Designing a nanobody against an Ig-like domain of the CSF-1 receptor

The binder covers the face of a small beta sheet, along with a neighbouring loop, on an Ig-like C2-type domain of the human macrophage colony-stimulating factor 1 receptor. The surface mixes polar, greasy and charged side chains. All the structures and binding effects described here are inferred by computation, and none has been observed experimentally.

The target sequence: AYLNLSSEQNLIQEVTVGEGLNLKVMVEAYPGLQGFNWTYLGPFSDHQPEPKLANATTKDTYRHTFTLSLPRLKPSEAGRYSFLARNPGGWRALTFELTLR

The starting nanobody (VHH): QVQLAESGGGLVQPGGSLRLSCSASGGGFRPNEEGWYRQAPGKQRELVASIFLTSSGVTNYADSVKGRFTISRDNVEKRVYLEMNNLKPEDTAVYYCNAPVATTEYWGQGTQVTVSS

Here is the predicted structure of the unmutated complex.
Amino acid sequence: AYLNLSSEQNLIQEVTVGEGLNLKVMVEAYPGLQGFNWTYLGPFSDHQPEPKLANATTKDTYRHTFTLSLPRLKPSEAGRYSFLARNPGGWRALTFELTLR
Amino acid sequence: QVQLAESGGGLVQPGGSLRLSCSASGGGFRPNEEGWYRQAPGKQRELVASIFLTSSGVTNYADSVKGRFTISRDNVEKRVYLEMNNLKPEDTAVYYCNAPVATTEYWGQGTQVTVSS
Repeated sequence: AYLNLSSEQNLIQEVTVGEGLNLKVMVEAYPGLQGFNWTYLGPFSDHQPEPKLANATTKDTYRHTFTLSLPRLKPSEAGRYSFLARNPGGWRALTFELTLR
Repeated sequence: QVQLAESGGGLVQPGGSLRLSCSASGGGFRPNEEGWYRQAPGKQRELVASIFLTSSGVTNYADSVKGRFTISRDNVEKRVYLEMNNLKPEDTAVYYCNAPVATTEYWGQGTQVTVSS
């Protein structure tokens, strides 16, 4: 089994309130994914924000791109975000940190 | 610090049922996924069931337990359950609650399930 997560973006980013932002994770998985999600780890809010997920292409059964969209960043949406994916071989995660300018 | 605690294990006859529960204590517990693993003596620990903590609630099961076990989560009480039905001697193991959170992975102390006549 194989499961690899990566991003072309820096995992630590300086961001500006009011601007749009997309976090992207590229996933290579064999066998295919059994599940995935994003979660907000804080610290600027006790609520989970409502991230908008977009799936990758369906043409490549082994490769996916997952996107978390924050179209107008609020101060409470800064902080850490975790993406986790699972296949039969286990799980992997990437964490992004968004710091306000 | 987060701590996971299992309950509900015990001795049961073949064909019987048990319900395991996992609770978390400590602030800031925001896992991506929660799950149950088991380990029988002399065997490697194996995933039994997992549930993703999103609105979709995607679940996964080991082939050996499909149709007999059900994982669920109470998001209000932040508890994860494993309903185990039609238990077999092969299900005898220590069952562990598990939750990955970013770069950290939390495990409970385990609860013994013994299925024997």

Numbering runs sequentially along each chain, with no antibody scheme. The nanobody meets the target with all three CDRs and a little framework. Each variant is built on the baseline, meaning the best design up to that point.

1. Where asparagine 32 goes to leucine in CDR1 and leucine 53 to phenylalanine in CDR2, predicted affinity falls steeply. In the baseline, the binder's Asn32 hydrogen-bonds to the target's Asn37 and Ser82 and rests against its Thr39 and Leu84, while Leu53 only brushes the target's Asn37. The variant has no reliable modelled placement. Leucine cannot make the amide's hydrogen bonds, which is a plausible cause, though the phenylalanine may contribute.

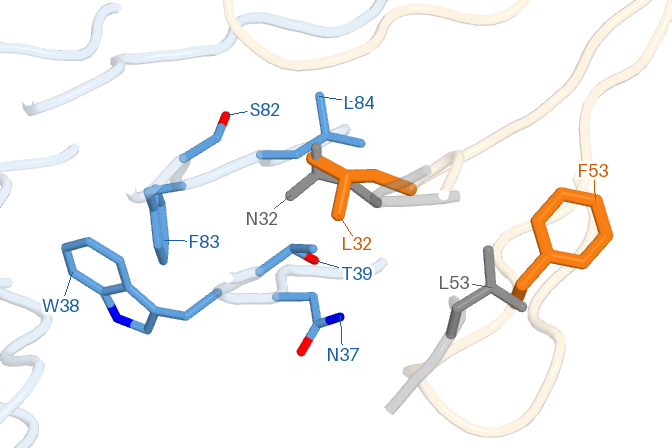
Asparagine 32 to leucine and leucine 53 to phenylalanine near the target's Asn37, Thr39, Ser82 and Leu84, with old side chains gray, new ones orange and target residues blue. The close-ups each come from a single predicted structure, whose polar contacts are dashed; the text counts only contacts that most of the models share.

2. With glutamate 33 to alanine in CDR1 and valine 58 to tyrosine in CDR2, the predicted affinity is badly compromised. Glu33 forms a salt bridge with the target's Arg86, whereas alanine only touches the target's Trp91. Tyr58 settles against the target's Gly35 and Phe36, making more contact than valine does. The lost charge pair probably outweighs the added packing, but neither swap is tested alone.

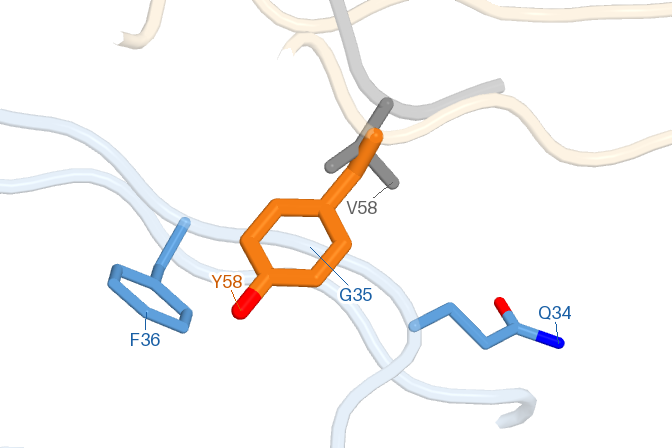
Valine 58 to tyrosine beside the target's Gln34, Gly35 and Phe36.

3. The variant with phenylalanine 52 to threonine and threonine 54 to alanine, both in CDR2, comes out far behind the baseline in computed affinity. The Phe52 ring lies across the target's Gly35, Phe36, Asn37, Leu84 and Arg86, and Thr54 leans on that same Asn37. With both shortened, no convincing complex emerges. Glycine has no side chain, so it leaves room on the sheet for a flat ring, and threonine is likely too small to cover that space.

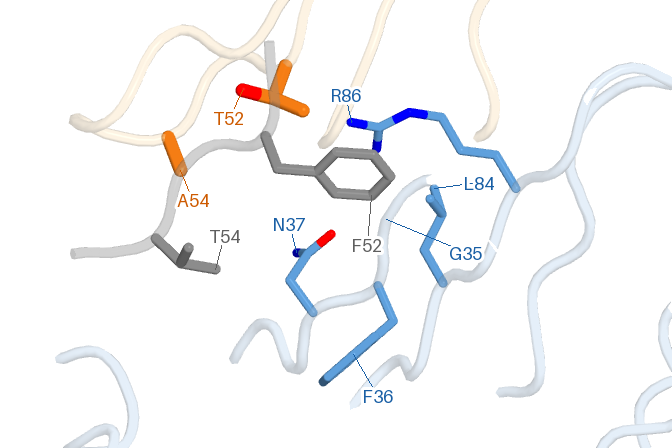
Phenylalanine 52 to threonine and threonine 54 to alanine by the target's Gly35, Phe36, Asn37, Leu84 and Arg86.

4. Swapping phenylalanine 52 to tryptophan and leucine 53 to asparagine is predicted to make the binder stick much less tightly. Position 52 stays aromatic, yet the binding arrangement again becomes uncertain. The larger indole may not fit between the target's Asn37, Leu84 and Arg86, or Asn53 may disturb the CDR2 loop.

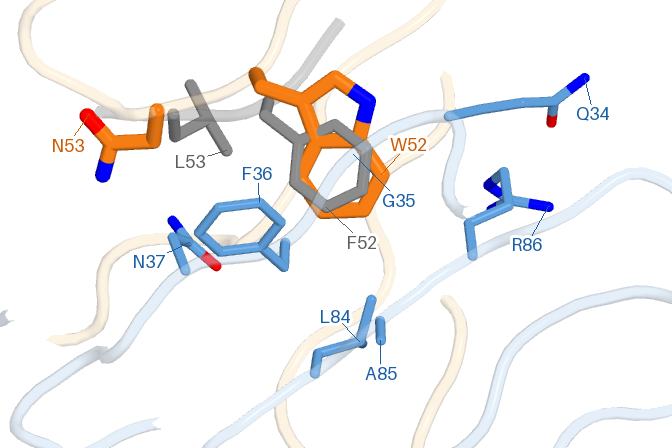
Phenylalanine 52 to tryptophan and leucine 53 to asparagine near the target's Gln34 to Asn37 and Leu84 to Arg86.

5. For serine 50 to threonine in CDR2 with proline 100 to tyrosine in CDR3, the computed result is a loss of binding. Ser50 grazes the target's Arg86, and threonine makes no consistent contact. Pro100 sits against the target's Leu84 and Trp91, but tyrosine keeps only Trp91. The binder also shifts, gaining some contact elsewhere while its Asn32 loses hydrogen bonds to the target's Asn37 and Ser82. The bulky ring may be levering CDR1 out of position.

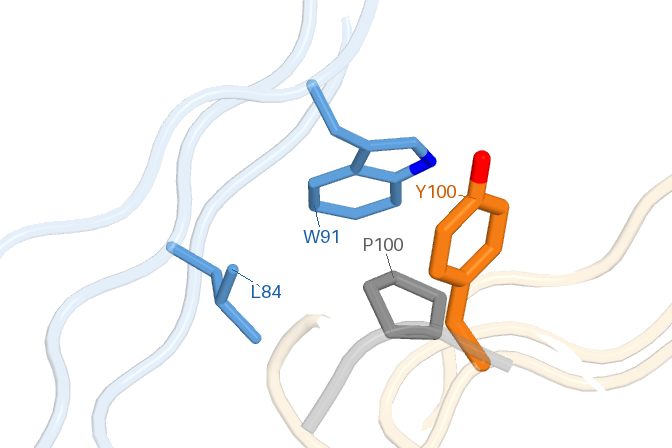
Proline 100 to tyrosine next to the target's Leu84 and Trp91.

6. Given serine 56 to glycine in CDR2, predicted binding stays about level. Neither residue makes lasting contact with the target, so there is little to gain or lose. The swap is not kept, and the starting design remains the baseline.

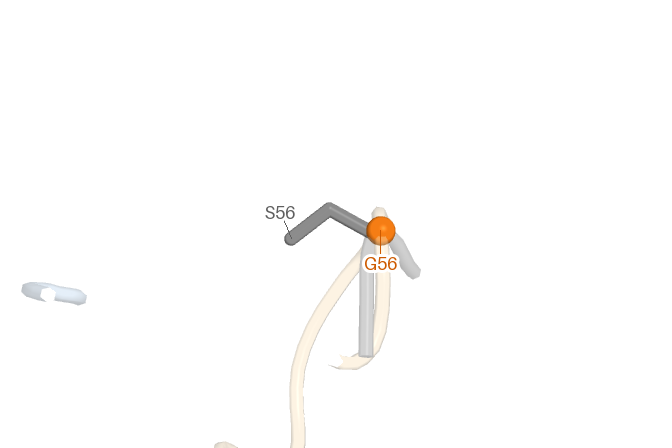
Serine 56 to glycine, with no target residue close enough to be drawn.

7. When proline 100 alone goes to lysine, predicted affinity climbs. Lysine keeps the contacts with the target's Leu84 and Trp91, presumably through its long hydrocarbon stem. The binder's Asn32 gains a hydrogen bond to the target's Thr39, while its Glu105 loses one to Trp91. The new positive charge sits near the target's Arg86, which would normally be unfavorable, so the contacts don't fully explain the gain. Lys100 joins the baseline.

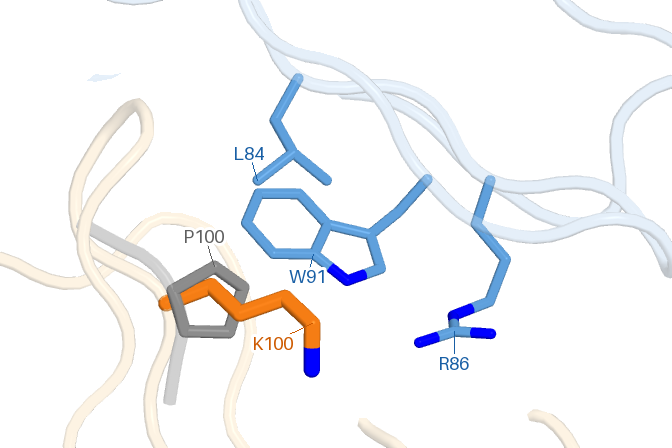
Proline 100 to lysine among the target's Leu84, Arg86 and Trp91.

8. With asparagine 32 to tryptophan and leucine 53 to valine, the expected affinity is severely weakened. In this baseline, Asn32 hydrogen-bonds to the target's Asn37, Thr39 and Ser82, and residue 53 bonds to Asn37 through its backbone. The variant finds no dependable position on the target. As in variant 1, a larger and greasier group replaces an amide at a polar site, though again position 53 changes too.

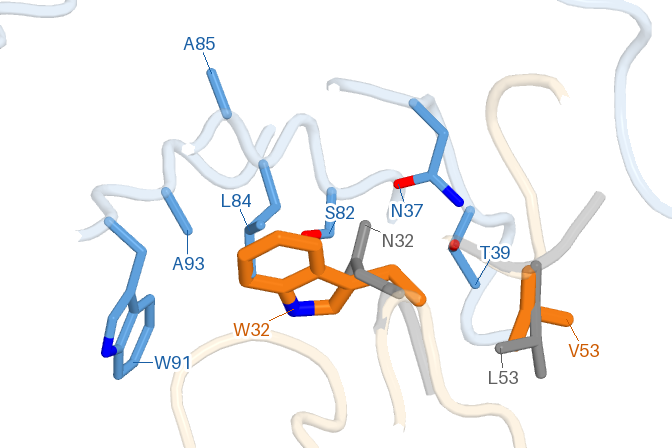
Asparagine 32 to tryptophan and leucine 53 to valine, laid onto the earlier design's pose near the target's Asn37, Thr39, Ser82, Leu84 and Trp91.

9. The variant with arginine 30 to glutamate in CDR1 trails the baseline by a wide margin in predicted affinity. Arg30 lies along the target's Leu41, hydrogen-bonds to the backbone of Leu41 and Ser45, and forms a salt bridge with Asp46. Glutamate trades all this for a hydrogen bond to the target's Gln48. It cannot donate to backbone carbonyls, and it probably suffers from bringing a negative charge toward Asp46.

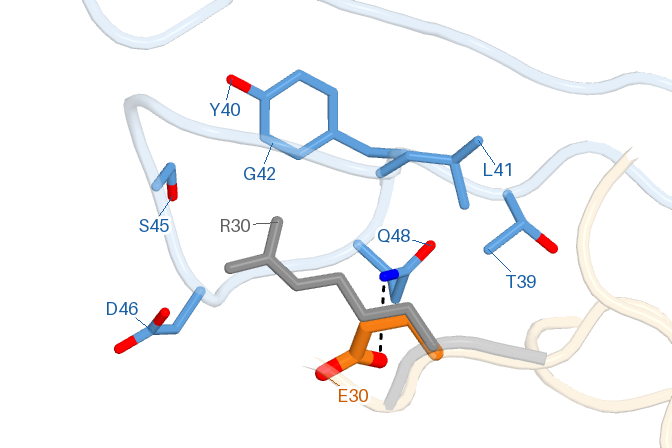
Arginine 30 to glutamate by the target's Thr39, Leu41, Ser45, Asp46 and Gln48.

10. Put simply, arginine 30 to glycine with lysine 100 to alanine gives a much looser predicted grip. Gly30 only skims the target's Thr39 and Leu41, and Ala100 reaches its Trp91 but not Leu84. The binder's Asn32 also loses its bond to Thr39. Side chain contact is stripped from two parts of the interface at once, and either could account for the loss.

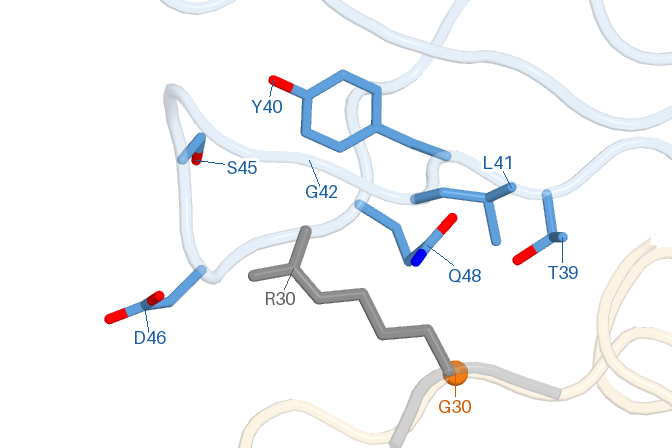
Arginine 30 to glycine by the target's Thr39, Leu41, Ser45, Asp46 and Gln48.

11. For phenylalanine 52 to aspartate with alanine 102 to arginine in CDR3, the modelled result is a large loss of binding, with no trustworthy complex. Aspartate might seem a good partner for the target's Arg86, but it gives up the ring's broad packing. Ala102 sits lightly over several target residues, including Leu41, Leu84 and Thr95, and arginine could be crowded there. The two effects can't be separated.

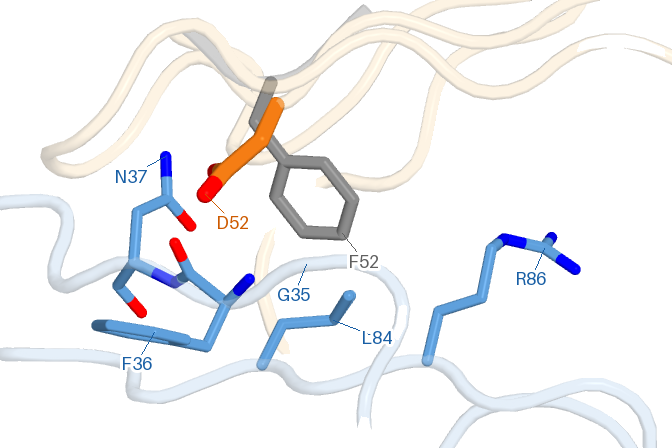
Phenylalanine 52 to aspartate, laid onto the earlier design's pose by the target's Gly35, Phe36, Asn37, Leu84 and Arg86.

12. Given phenylalanine 52 to glutamine on its own, predicted binding drops sharply, and the binder has no well-defined placement. This time the loss belongs to position 52 alone. Together with the threonine, tryptophan and aspartate variants, it suggests that the patch around the target's Gly35 and Leu84 wants a flat, nonpolar group of about phenylalanine's size.

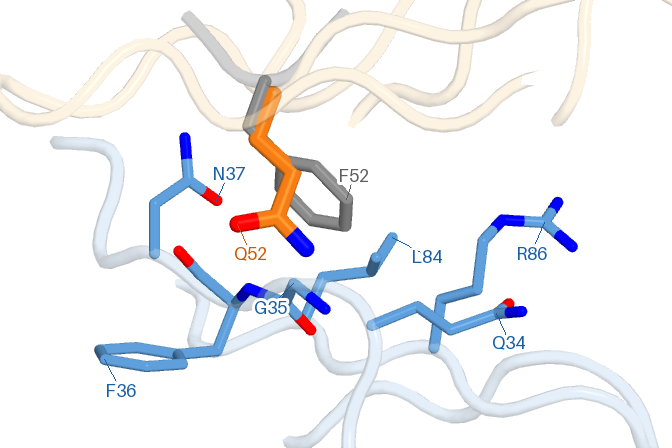
Phenylalanine 52 to glutamine, laid onto the earlier design's pose by the target's Gln34 to Asn37, Leu84 and Arg86.

13. Where arginine 30 goes to histidine and lysine 100 to isoleucine, predicted affinity is roughly preserved. His30 gives up the arginine's contacts but hydrogen-bonds to the target's Gln48 and, through its backbone, to Thr39. Ile100 still touches the target's Leu84 and Trp91 and puts no charge near Arg86. The binder's Asn32 loses its bond to Thr39. Both swaps may be tolerated, or one may offset the other, so the Asp46 salt bridge appears dispensable at least in this pairing. The baseline is unchanged.

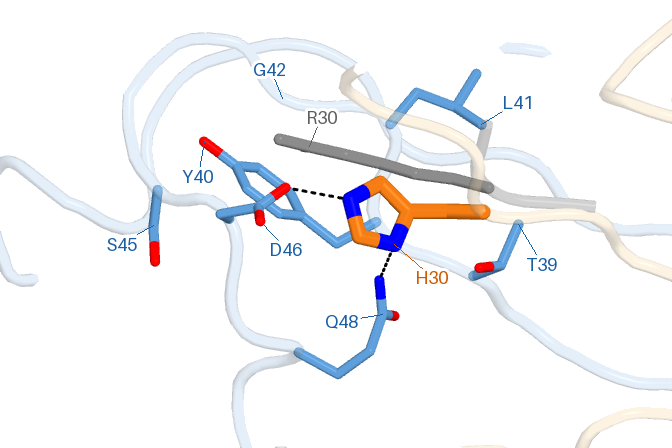
Arginine 30 to histidine by the target's Thr39, Leu41, Ser45, Asp46 and Gln48.

14. With asparagine 32 to glutamine and leucine 53 to arginine, the computed affinity is improved. Gln32 keeps the hydrogen bonds to the target's Asn37 and Ser82 and packs against Asn37, Thr39 and Leu84, though it no longer bonds to Thr39. Arg53 makes the same backbone bond to Asn37 as leucine. The binder's framework Leu47 now meets the target's Arg86, while its Arg30 loses the packing on Leu41 and the links to Ser45 and Asp46. Unlike leucine or tryptophan, glutamine adds reach while keeping the amide, which may explain the gain, although Arg53 could share the credit. Both swaps are carried forward.

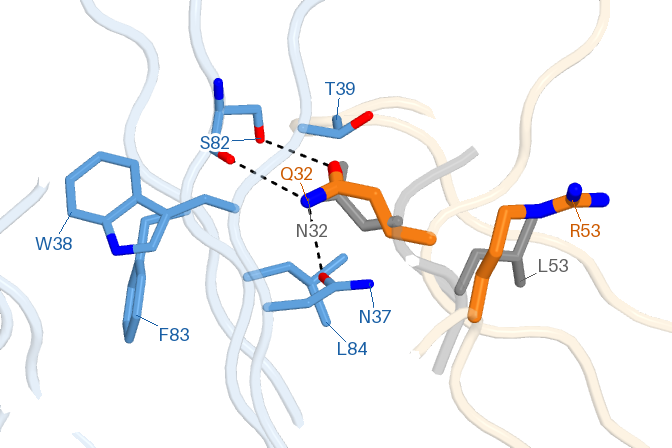
Asparagine 32 to glutamine and leucine 53 to arginine near the target's Asn37, Thr39, Ser82 and Leu84.

15. The variant with phenylalanine 29 to asparagine and proline 31 to isoleucine, both in CDR1, comes out ahead of the baseline in predicted affinity. Neither original residue holds on to the target. Asn29 hydrogen-bonds to the backbone of the target's Asp46, and it both bonds to and lies against Gln48, so a small amide seems well matched to this polar loop. The binder's Arg30 also regains its packing on the target's Leu41. Ile31 makes no regular contact, but removing proline may let CDR1 adjust. Both swaps enter the baseline.

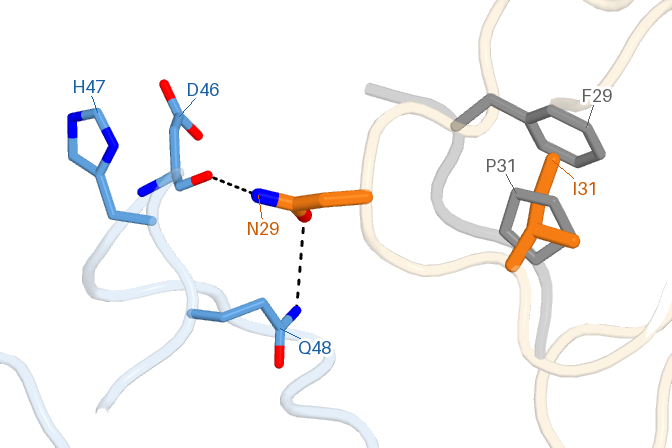
Phenylalanine 29 to asparagine and proline 31 to isoleucine by the target's Asp46, His47 and Gln48, with the old binder laid onto the new pose.

16. Swapping arginine 30 to isoleucine and alanine 102 to glutamate is predicted to make the binder stick less tightly. Ile30 keeps the packing on the target's Leu41 but loses the bond to its backbone and the salt bridge with Asp46, which this baseline has again. Glu102 adds a salt bridge with the target's Arg80, a hydrogen bond to Thr95 and packing on Leu41 and Thr95. The binder's Gln32 loses its bond to the backbone of the target's Asn37. The new contacts apparently don't repay the polar ones lost in CDR1.

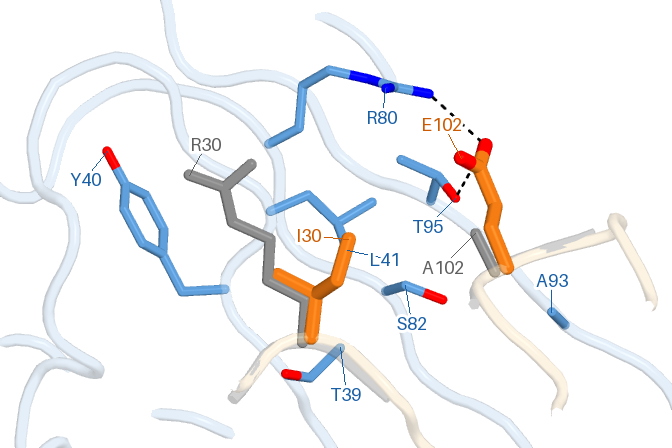
Arginine 30 to isoleucine and alanine 102 to glutamate near the target's Thr39, Leu41, Arg80 and Thr95.

The best design overall is variant 15, which differs from the start by Asn29, Ile31, Gln32, Arg53 and Lys100. It is predicted to bind far better than the starting nanobody, and its modelled interface is well defined.

The final sequence: QVQLAESGGGLVQPGGSLRLSCSASGGGNRIQEEGWYRQAPGKQRELVASIFRTSSGVTNYADSVKGRFTISRDNVEKRVYLEMNNLKPEDTAVYYCNAKVATTEYWGQGTQVTVSS

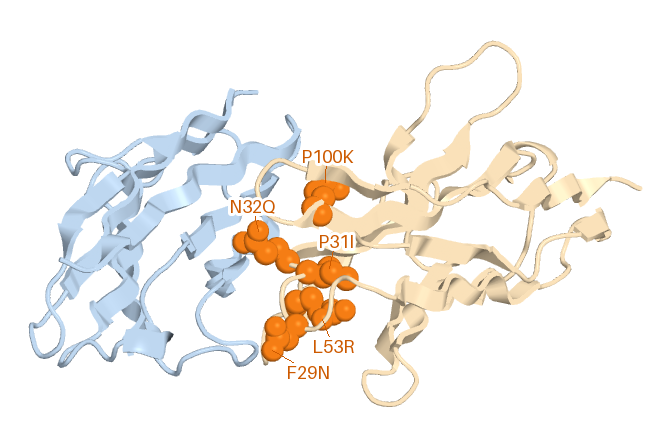
The whole final complex, with the target pale blue, the binder pale orange and the side chains that differ from the start shown as orange spheres.

So what does this target want from a binder? On the sheet, the predictions favor phenylalanine at binder position 52, over the target's Gly35 and Leu84, and an amide at 32 that bonds to the target's Asn37 and Ser82, with glutamine in the best design. They favor keeping the binder's Glu33 against the target's Arg86, which the framework Tyr37 and Leu47 also contact. Binder position 100 does best with a side chain that touches both Leu84 and Trp91 on the target, as lysine and isoleucine do.

Along the target's loop, the predictions favor asparagine at binder position 29 and a hydrogen bond donor at 30, either arginine or possibly histidine. They argue against glutamate at 30 and against replacing Phe52. With less certainty, since these swaps come in pairs, they also disfavor greasy residues at 32, glycine or isoleucine at 30, and alanine or tyrosine at 100.